# Editing a minibinder against an SRPBCC domain-containing protein

The starting design is a helical minibinder of 68 residues, modelled against a largely hydrophobic patch on an SRPBCC domain-containing protein.

Target sequence: MHAVRTHIDIAAPAARVWQVLTDFDAYPQWNPFLVSAEGKAEEGAALKMTLVNNGSTMRFRPTVRAAVPGRELRWLGRLGVPGLLDGEHSFLIEETGPGNVRLTHAETFTGALVAVPFVRRKLDVHDAFAAMNTALKERAEQQ

Starting binder: MTERERREARVDGSPERRLYLNFARLARLLAARKDPEDRRKGRLIDQAADLVAEGSVDEAARIVLAVL

Folding the sequences together gives this model.
Amino acid sequence: MHAVRTHIDIAAPAARVWQVLTDFDAYPQWNPFLVSAEGKAEEGAALKMTLVNNGSTMRFRPTVRAAVPGRELRWLGRLGVPGLLDGEHSFLIEETGPGNVRLTHAETFTGALVAVPFVRRKLDVHDAFAAMNTALKERAEQQ
Amino acid sequence: MTERERREARVDGSPERRLYLNFARLARLLAARKDPEDRRKGRLIDQAADLVAEGSVDEAARIVLAVL
């Protein structure tokens, strides 16, 4: 198991943060990590995503596992067969006061490939998550 | 029996054995597909399984990630 966890405080209502997070068609306009995304934030929906990390581009089609408006978006990406490499990507939005939230942005990686050093280095996404969090904050705070 | 074969015969829980079994399973699933491109990917992943058995785990993983 390998896990990455980041957080950021955003001076915007939970509904606004949710709107920015789930407007997948707009991701190319602001998101430095998930540079394009297609689909709907609905449990069971398949998404189509492109990410860029450490100079590498990767395309994947995760399944939405939770989509609770203004609170939680979670999806599961799976490489090949179950148990090879699975990534559960999550966003949790928690209100910390009127017009203020804390966003927790995390992923848990599991599977046989996680033990491989070359793969472990590719799963080092902390800075990419932090960059996305900052960009999301900037967009959500600018009405 | 080689050192590699002894390692592969280890009990459940070996990371390298689990990786080998996953690659071999994926190779067989792709080899059974009708699409020639899927069968080509299956052959590459089968070669990656051999690389795991020989201790070349990073190279094996690089091949599989590039194929999938």

On the binder's second helix, Leu19, Asn22, Phe23 and Leu26 together cover target residues Gly80, Val81, Leu84, Ala112 and Leu113. On its fourth helix, Val57 meets the target's Val116, while Asp58, Arg62 and Leu65 gather around the target's Phe118. The binder's last residue, Leu68, reaches target Leu79.

All structures and outcomes described here are computed predictions, with no experimental measurement behind them. Each candidate is made from the current lead, and its edits carry forward only if it takes that place.

## Asn22Thr

Asn22, on the second helix, rests against the target's Leu84. What happens when it becomes threonine?

The model finds this candidate more likely to bind, and it becomes the current lead. Thr22 touches the same leucine, and its methyl group may suit that nonpolar neighbor better than an amide does.

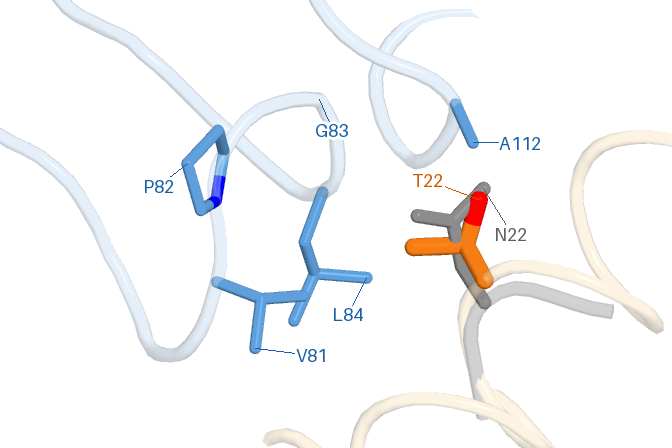
Asn22Thr near target Val81, Leu84 and Ala112, with the old side chain in gray, the new one in orange and target residues in blue. In every panel, a dashed line is a polar contact in that particular model; the discussion ignores those that don't recur across predictions.

## Asp58Glu

In the current lead, Asp58 on the fourth helix lies against the target's Phe118. Does lengthening this acid by one carbon matter?

Predicted binding becomes more likely, so Glu58 is carried forward. Its partner is still Phe118. The extra methylene plausibly offers the ring more nonpolar surface while letting the charge sit farther out in water.

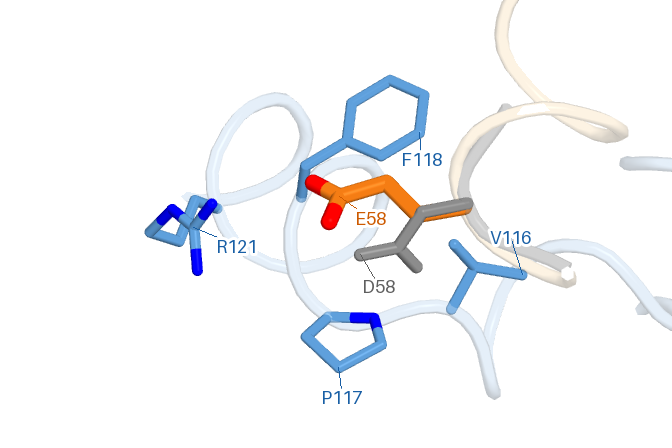
Asp58Glu beside target Val116, Pro117, Phe118 and Arg121.

## Leu19Ile, Leu26Gln and Ala61Val

On the second helix, Leu19 touches target Ala112 and Leu113, and Leu26 touches Val81. On the fourth, Ala61 meets target Val116 and Phe118. How do these three edits fare together?

They give a design more likely to bind in the model, and all three enter the current lead. Ile19 keeps only Ala112. Gln26 lies along target Gly80 and Val81 and hydrogen-bonds to the Val81 backbone, while Val61 adds target Leu113 to its contacts. Both the new bond and the fuller packing could help, though this candidate cannot separate them.

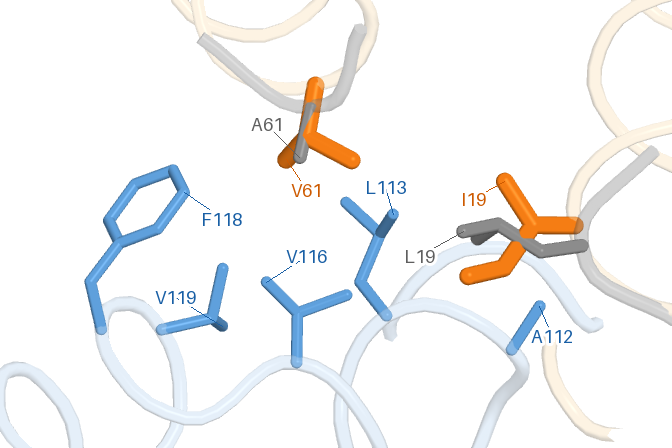
Ala61Val and Leu19Ile among target Ala112, Leu113, Val116 and Phe118.

## Gln26Met

Gln26 now touches target Gly80 and Val81 and bonds to the latter's backbone. What does methionine, of similar length, do there?

It leaves the design less likely to bind, by the model. Met26 contacts target Val81 and Leu84; elsewhere, binder Leu29 loses Val81 and Leu68 gains Gly80. Methionine has no amide, and the missing hydrogen bond is a likely cost.

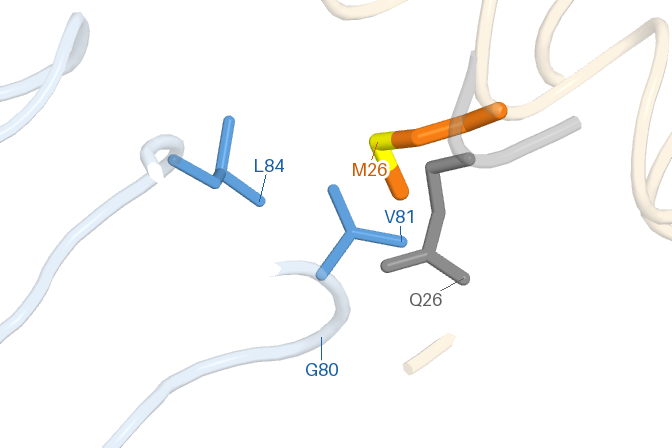
Gln26Met next to target Gly80, Val81 and Leu84.

## Gln26Leu, Lys34Gly and Asp46Glu

Gln26 bonds to the target's Val81 backbone, whereas Lys34 in a loop and Asp46 on the third helix have no lasting target contact. What follows from editing all three?

The computed prospect of binding falls sharply. Leu26 touches Val81 without the hydrogen bond, and the other two positions stay out of contact. Losing the bond may explain the fall, although glycine could also loosen the binder's loop.

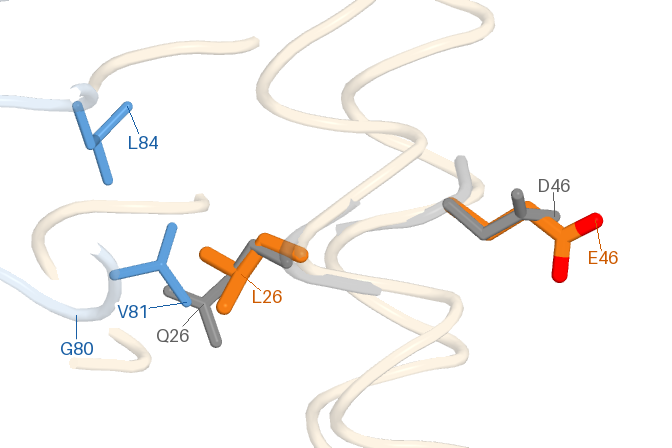
Gln26Leu and Asp46Glu, shown with target Gly80, Val81 and Leu84.

## Gln26Asn

Gln26 reaches target Gly80 and the Val81 backbone. What if its amide sits on a chain one carbon shorter?

The model rates this candidate far less likely to bind. Asn26 still touches Val81 but bonds to the backbone of target Pro82 instead. Binder Leu29 loses Val81, while Thr22 gains Ala112 and Leu68 gains Gly80. An amide alone seems insufficient: its reach, and which backbone group it meets, probably matter too.

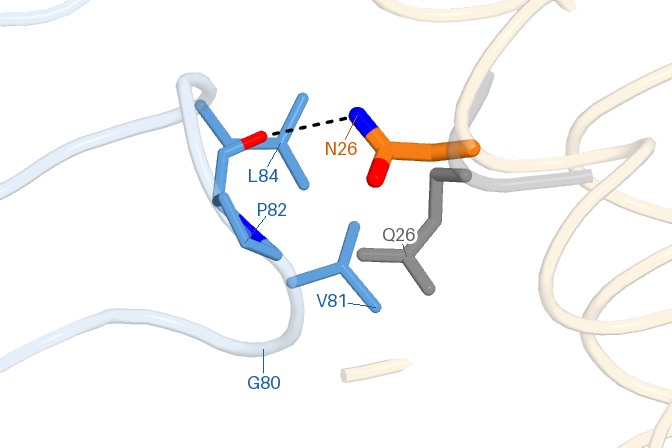
Gln26Asn alongside target Gly80, Val81, Pro82 and Leu84.

## Arg62Trp

Arg62, on the fourth helix, leans on the target's Phe118. How does a large aromatic side chain compare?

Binding is predicted to be much less likely, even though Trp62 keeps Phe118 and also reaches target Lys122. The contacts do not explain the drop. Arginine's flexibility or charge may offer something that a rigid ring cannot.

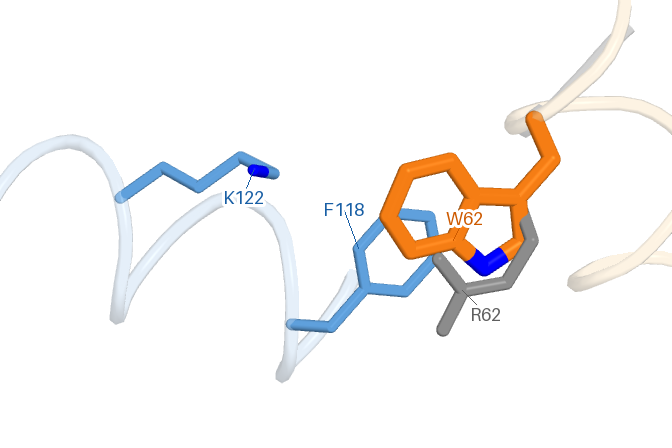
Arg62Trp with target Phe118 and Lys122.

## Arg62Val

What if the same Arg62, beside target Phe118, becomes a small, branched valine?

This candidate is less likely to bind according to the model. Val62 still touches Phe118. With both a larger and a smaller hydrophobic replacement falling short, the position appears to prefer a long chain with a polar tip.

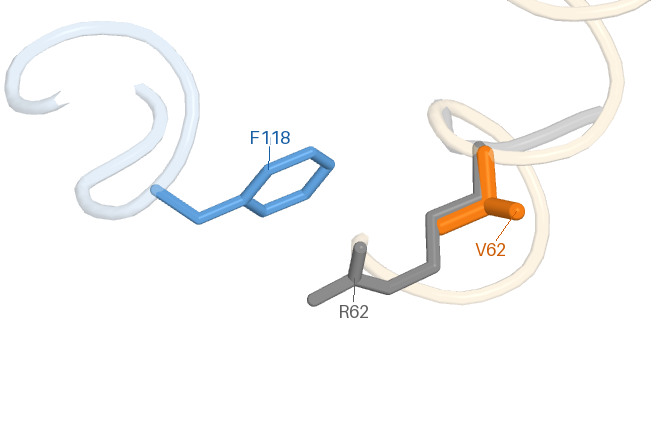
Arg62Val beside target Phe118.

## Gln26Val and Val61Thr

Gln26 meets target Gly80 and Val81, and Val61 sits among target Leu113, Val116 and Phe118. What comes of making the first nonpolar and the second more polar?

The modelled chance of binding goes down. Val26 touches Val81 with no hydrogen bond, binder Leu29 loses Val81, and Thr22 gains Ala112. Thr61 keeps valine's partners but puts a hydroxyl among oily side chains. Either edit could be responsible.

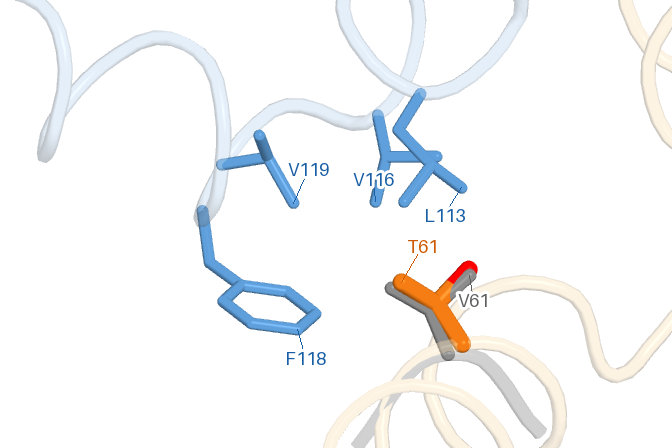
Val61Thr among target Leu113, Val116, Phe118 and Val119.

## Pro15Ile

Pro15, near the beginning of the second helix, touches the target's Ala115. How does isoleucine fare in its place?

By the model, the design becomes less likely to bind. Ile15 keeps Ala115, and binder Arg25 gains a contact with target Val81, so no lost contact accounts for the result. Proline often suits a helix's first turn and may help set its shape here.

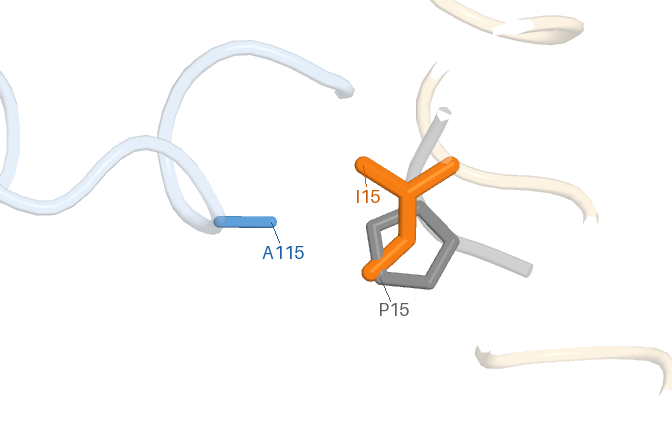
Pro15Ile next to target Ala115.

## Gln26Ile, Arg62Leu and Leu68Lys

Gln26 bonds to target Val81, Arg62 lies against Phe118, and the terminal Leu68 meets Leu79 on a target strand. What happens when all three sites change at once?

The candidate is far less likely to bind, and the model cannot place it reliably on the target. New contacts therefore cannot be read. Removing the amide, replacing the arginine and bringing a charge toward Leu79 could each contribute.

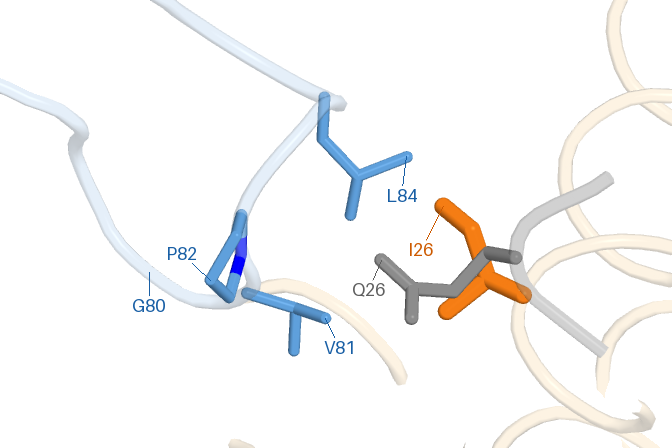
Gln26Ile with target Gly80, Val81, Pro82 and Leu84.

## Gln26Leu

Gln26 touches target Gly80 and bonds to the Val81 backbone. What does restoring the original leucine do, with nothing else changed?

It makes predicted binding far less likely. Leu26 retains only a nonpolar contact with Val81, and binder Leu29 loses its own. This isolates position 26 and suggests that glutamine was an important part of the earlier three-edit gain, probably through its backbone bond.

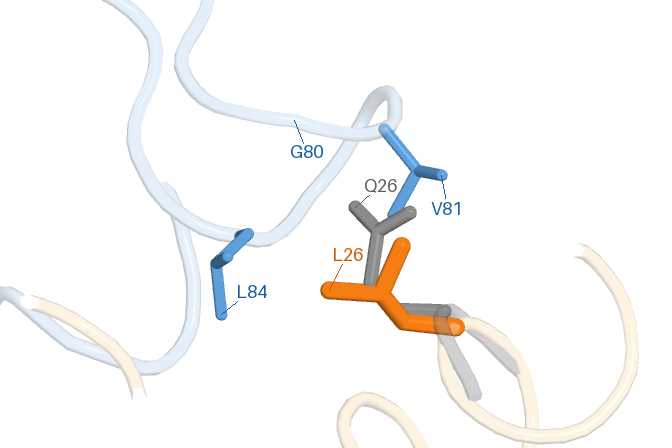
Gln26Leu beside target Gly80, Val81 and Leu84.

## Gln26Leu, Leu29Val and Asp46Glu

Gln26 and Leu29, a turn apart on the second helix, both touch target Val81, while Asp46 has no regular target partner. Where does this combination land?

The model judges it less likely to bind than the current lead. Leu26 contacts target Gly80 and Val81 without a hydrogen bond, Val29 only grazes Val81, and Glu46 stays clear. The setback is milder than with Gln26Leu alone, perhaps because a smaller neighbor lets leucine settle differently.

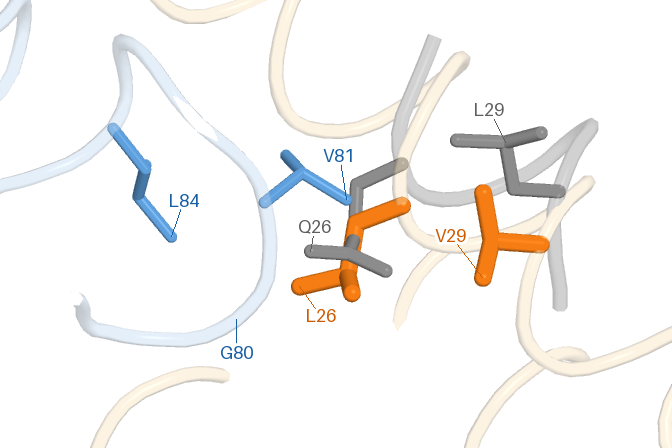
Gln26Leu and Leu29Val near target Gly80, Val81 and Leu84.

## Glu58Leu

Glu58 rests against the ring of target Phe118. What is the effect of a purely nonpolar side chain there?

The predicted likelihood of binding drops steeply, and no dependable arrangement of the complex emerges. Leucine might seem a natural partner for phenylalanine, but this position may need both a nonpolar stem and a charged end facing water. That would also fit glutamate's advantage over the shorter aspartate.

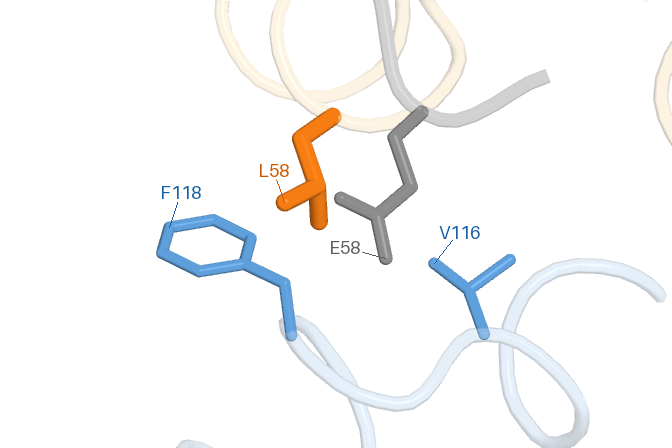
Glu58Leu with target Val116 and Phe118.

## Phe23Lys

Phe23, on the second helix, spans the target's Leu84 and Leu113. How does the design respond to lysine?

It becomes much less likely to bind in the model, which finds no convincing way to seat it. The aromatic ring probably fills a hydrophobic space between the leucines, where lysine would offer less surface and bury a charge.

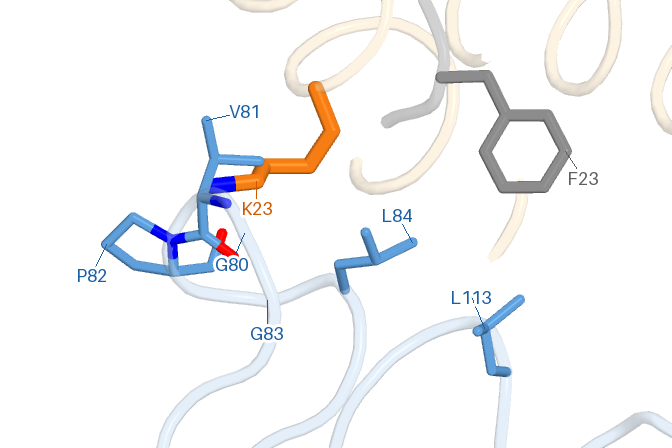
Phe23Lys laid onto the earlier design's pose, with target Val81, Leu84 and Leu113 among the residues drawn.

## Leu21Arg and Val61Ala

Leu21, on the second helix, makes no sustained target contact, while Val61 touches target Leu113, Val116 and Phe118. What do arginine and a return to alanine bring?

The candidate is about as likely to bind as before, by the model, and the current lead stays. Arg21 remains out of contact, Ala61 gives up Leu113, and binder Thr22 gains Ala112. Valine's extra bulk may matter little, unless Arg21 offsets its loss.

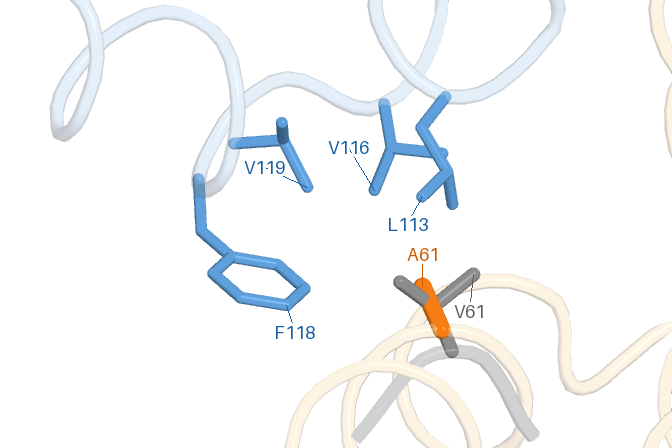
Val61Ala among target Leu113, Val116, Phe118 and Val119.

## Leu65Val

Leu65, on the fourth helix, presses against target Phe118. Does it matter if the side chain stays hydrophobic but gets shorter?

Binding becomes far less likely in the prediction, and the binder's placement is uncertain. Valine may fail to reach the ring, and its branching close to the backbone is also less favorable in a helix.

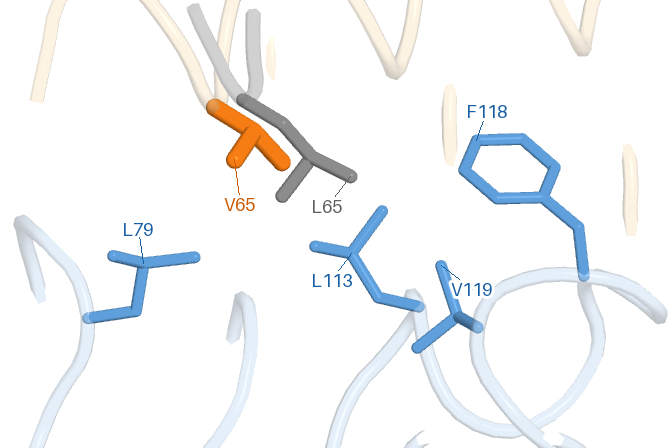
Leu65Val with target Leu79, Leu113, Phe118 and Val119.

## Arg25Lys, Gln26Arg and Glu58Leu

On the second helix, Arg25 bonds to the backbone of target Pro82 and Gln26 to that of Val81, while Glu58 on the fourth touches Phe118. What results from replacing them together?

The model considers this design far less likely to bind and settles on no trustworthy complex. Glu58Leu caused a large drop alone and could be enough here. Disturbing both backbone bonds may add to it.

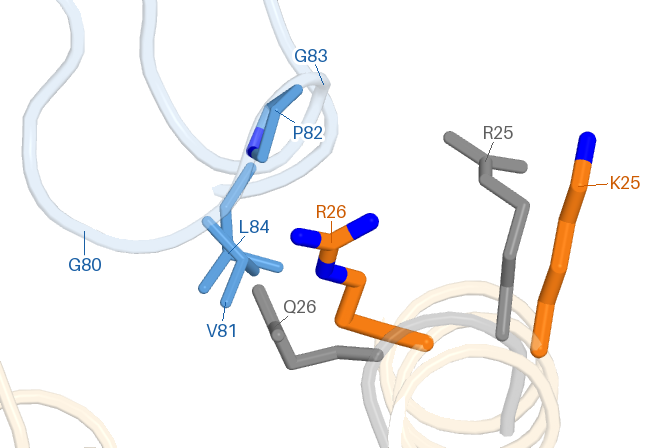
Gln26Arg and Arg25Lys beside the target stretch from Gly80 to Leu84.

## Ala24Ile and Ala53Ser

Neither Ala24 on the second helix nor Ala53 on the third stays in contact with the target. What does editing this pair do?

The result is more likely to bind, by the model, and becomes the current lead. Neither new residue gains a steady target partner, so the contacts leave the improvement unexplained. One or both edits may adjust how the binder's helices fit together.

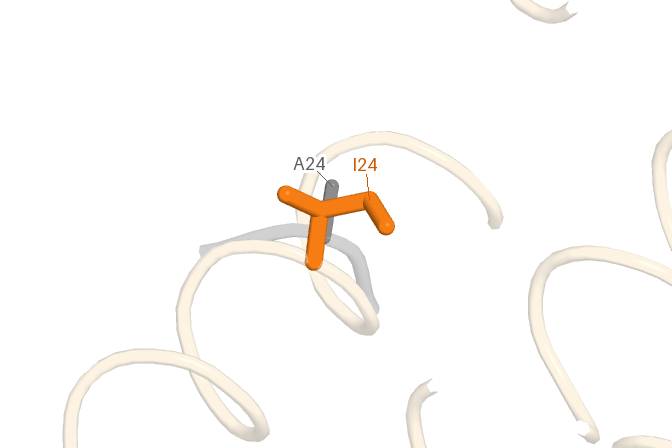
Ala24Ile, with no target residue near enough to be drawn.

## The resulting design

The best design overall carries Leu19Ile, Asn22Thr, Ala24Ile, Leu26Gln, Ala53Ser, Asp58Glu and Ala61Val. The model finds it far more likely to bind than the starting design and is confident of its interface.

Final binder: MTERERREARVDGSPERRIYLTFIRQARLLAARKDPEDRRKGRLIDQAADLVSEGSVEEAVRIVLAVL

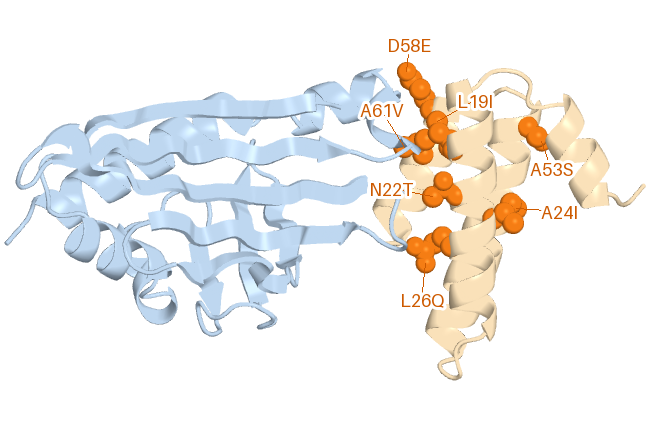
The whole final complex, with the target in pale blue, the binder in pale orange and side chains that differ from the start as orange spheres.

## What does this target want from a binder?

The predictions favor hydrophobic cover combined with well-placed hydrogen bonds to the target's loop backbone. On the binder's second helix, that means Phe23 across target Leu84 and Leu113, threonine rather than asparagine at 22, and Arg18 and Ile19 against target Ala112. Arg25 bonds to the backbone of target Pro82, and Gln26 to that of Val81. Every candidate that replaces this glutamine fares worse.

Around target Phe118, the predictions favor long, charged side chains at binder positions 58 and 62 (glutamate and arginine), a small nonpolar one at 61, and leucine at 65. Binder Leu68 extends the cover to target Leu79. Pro15 and the pair Ile24 and Ser53 are also favored, possibly for the binder's own shape.

The model argues against a charge at 23, a shorter or nonpolar residue at 26, hydrophobic replacements at 58 or 62, and trimming 65 to valine. Even against this oily patch, a more hydrophobic side chain or an added contact does not by itself make predicted binding more likely.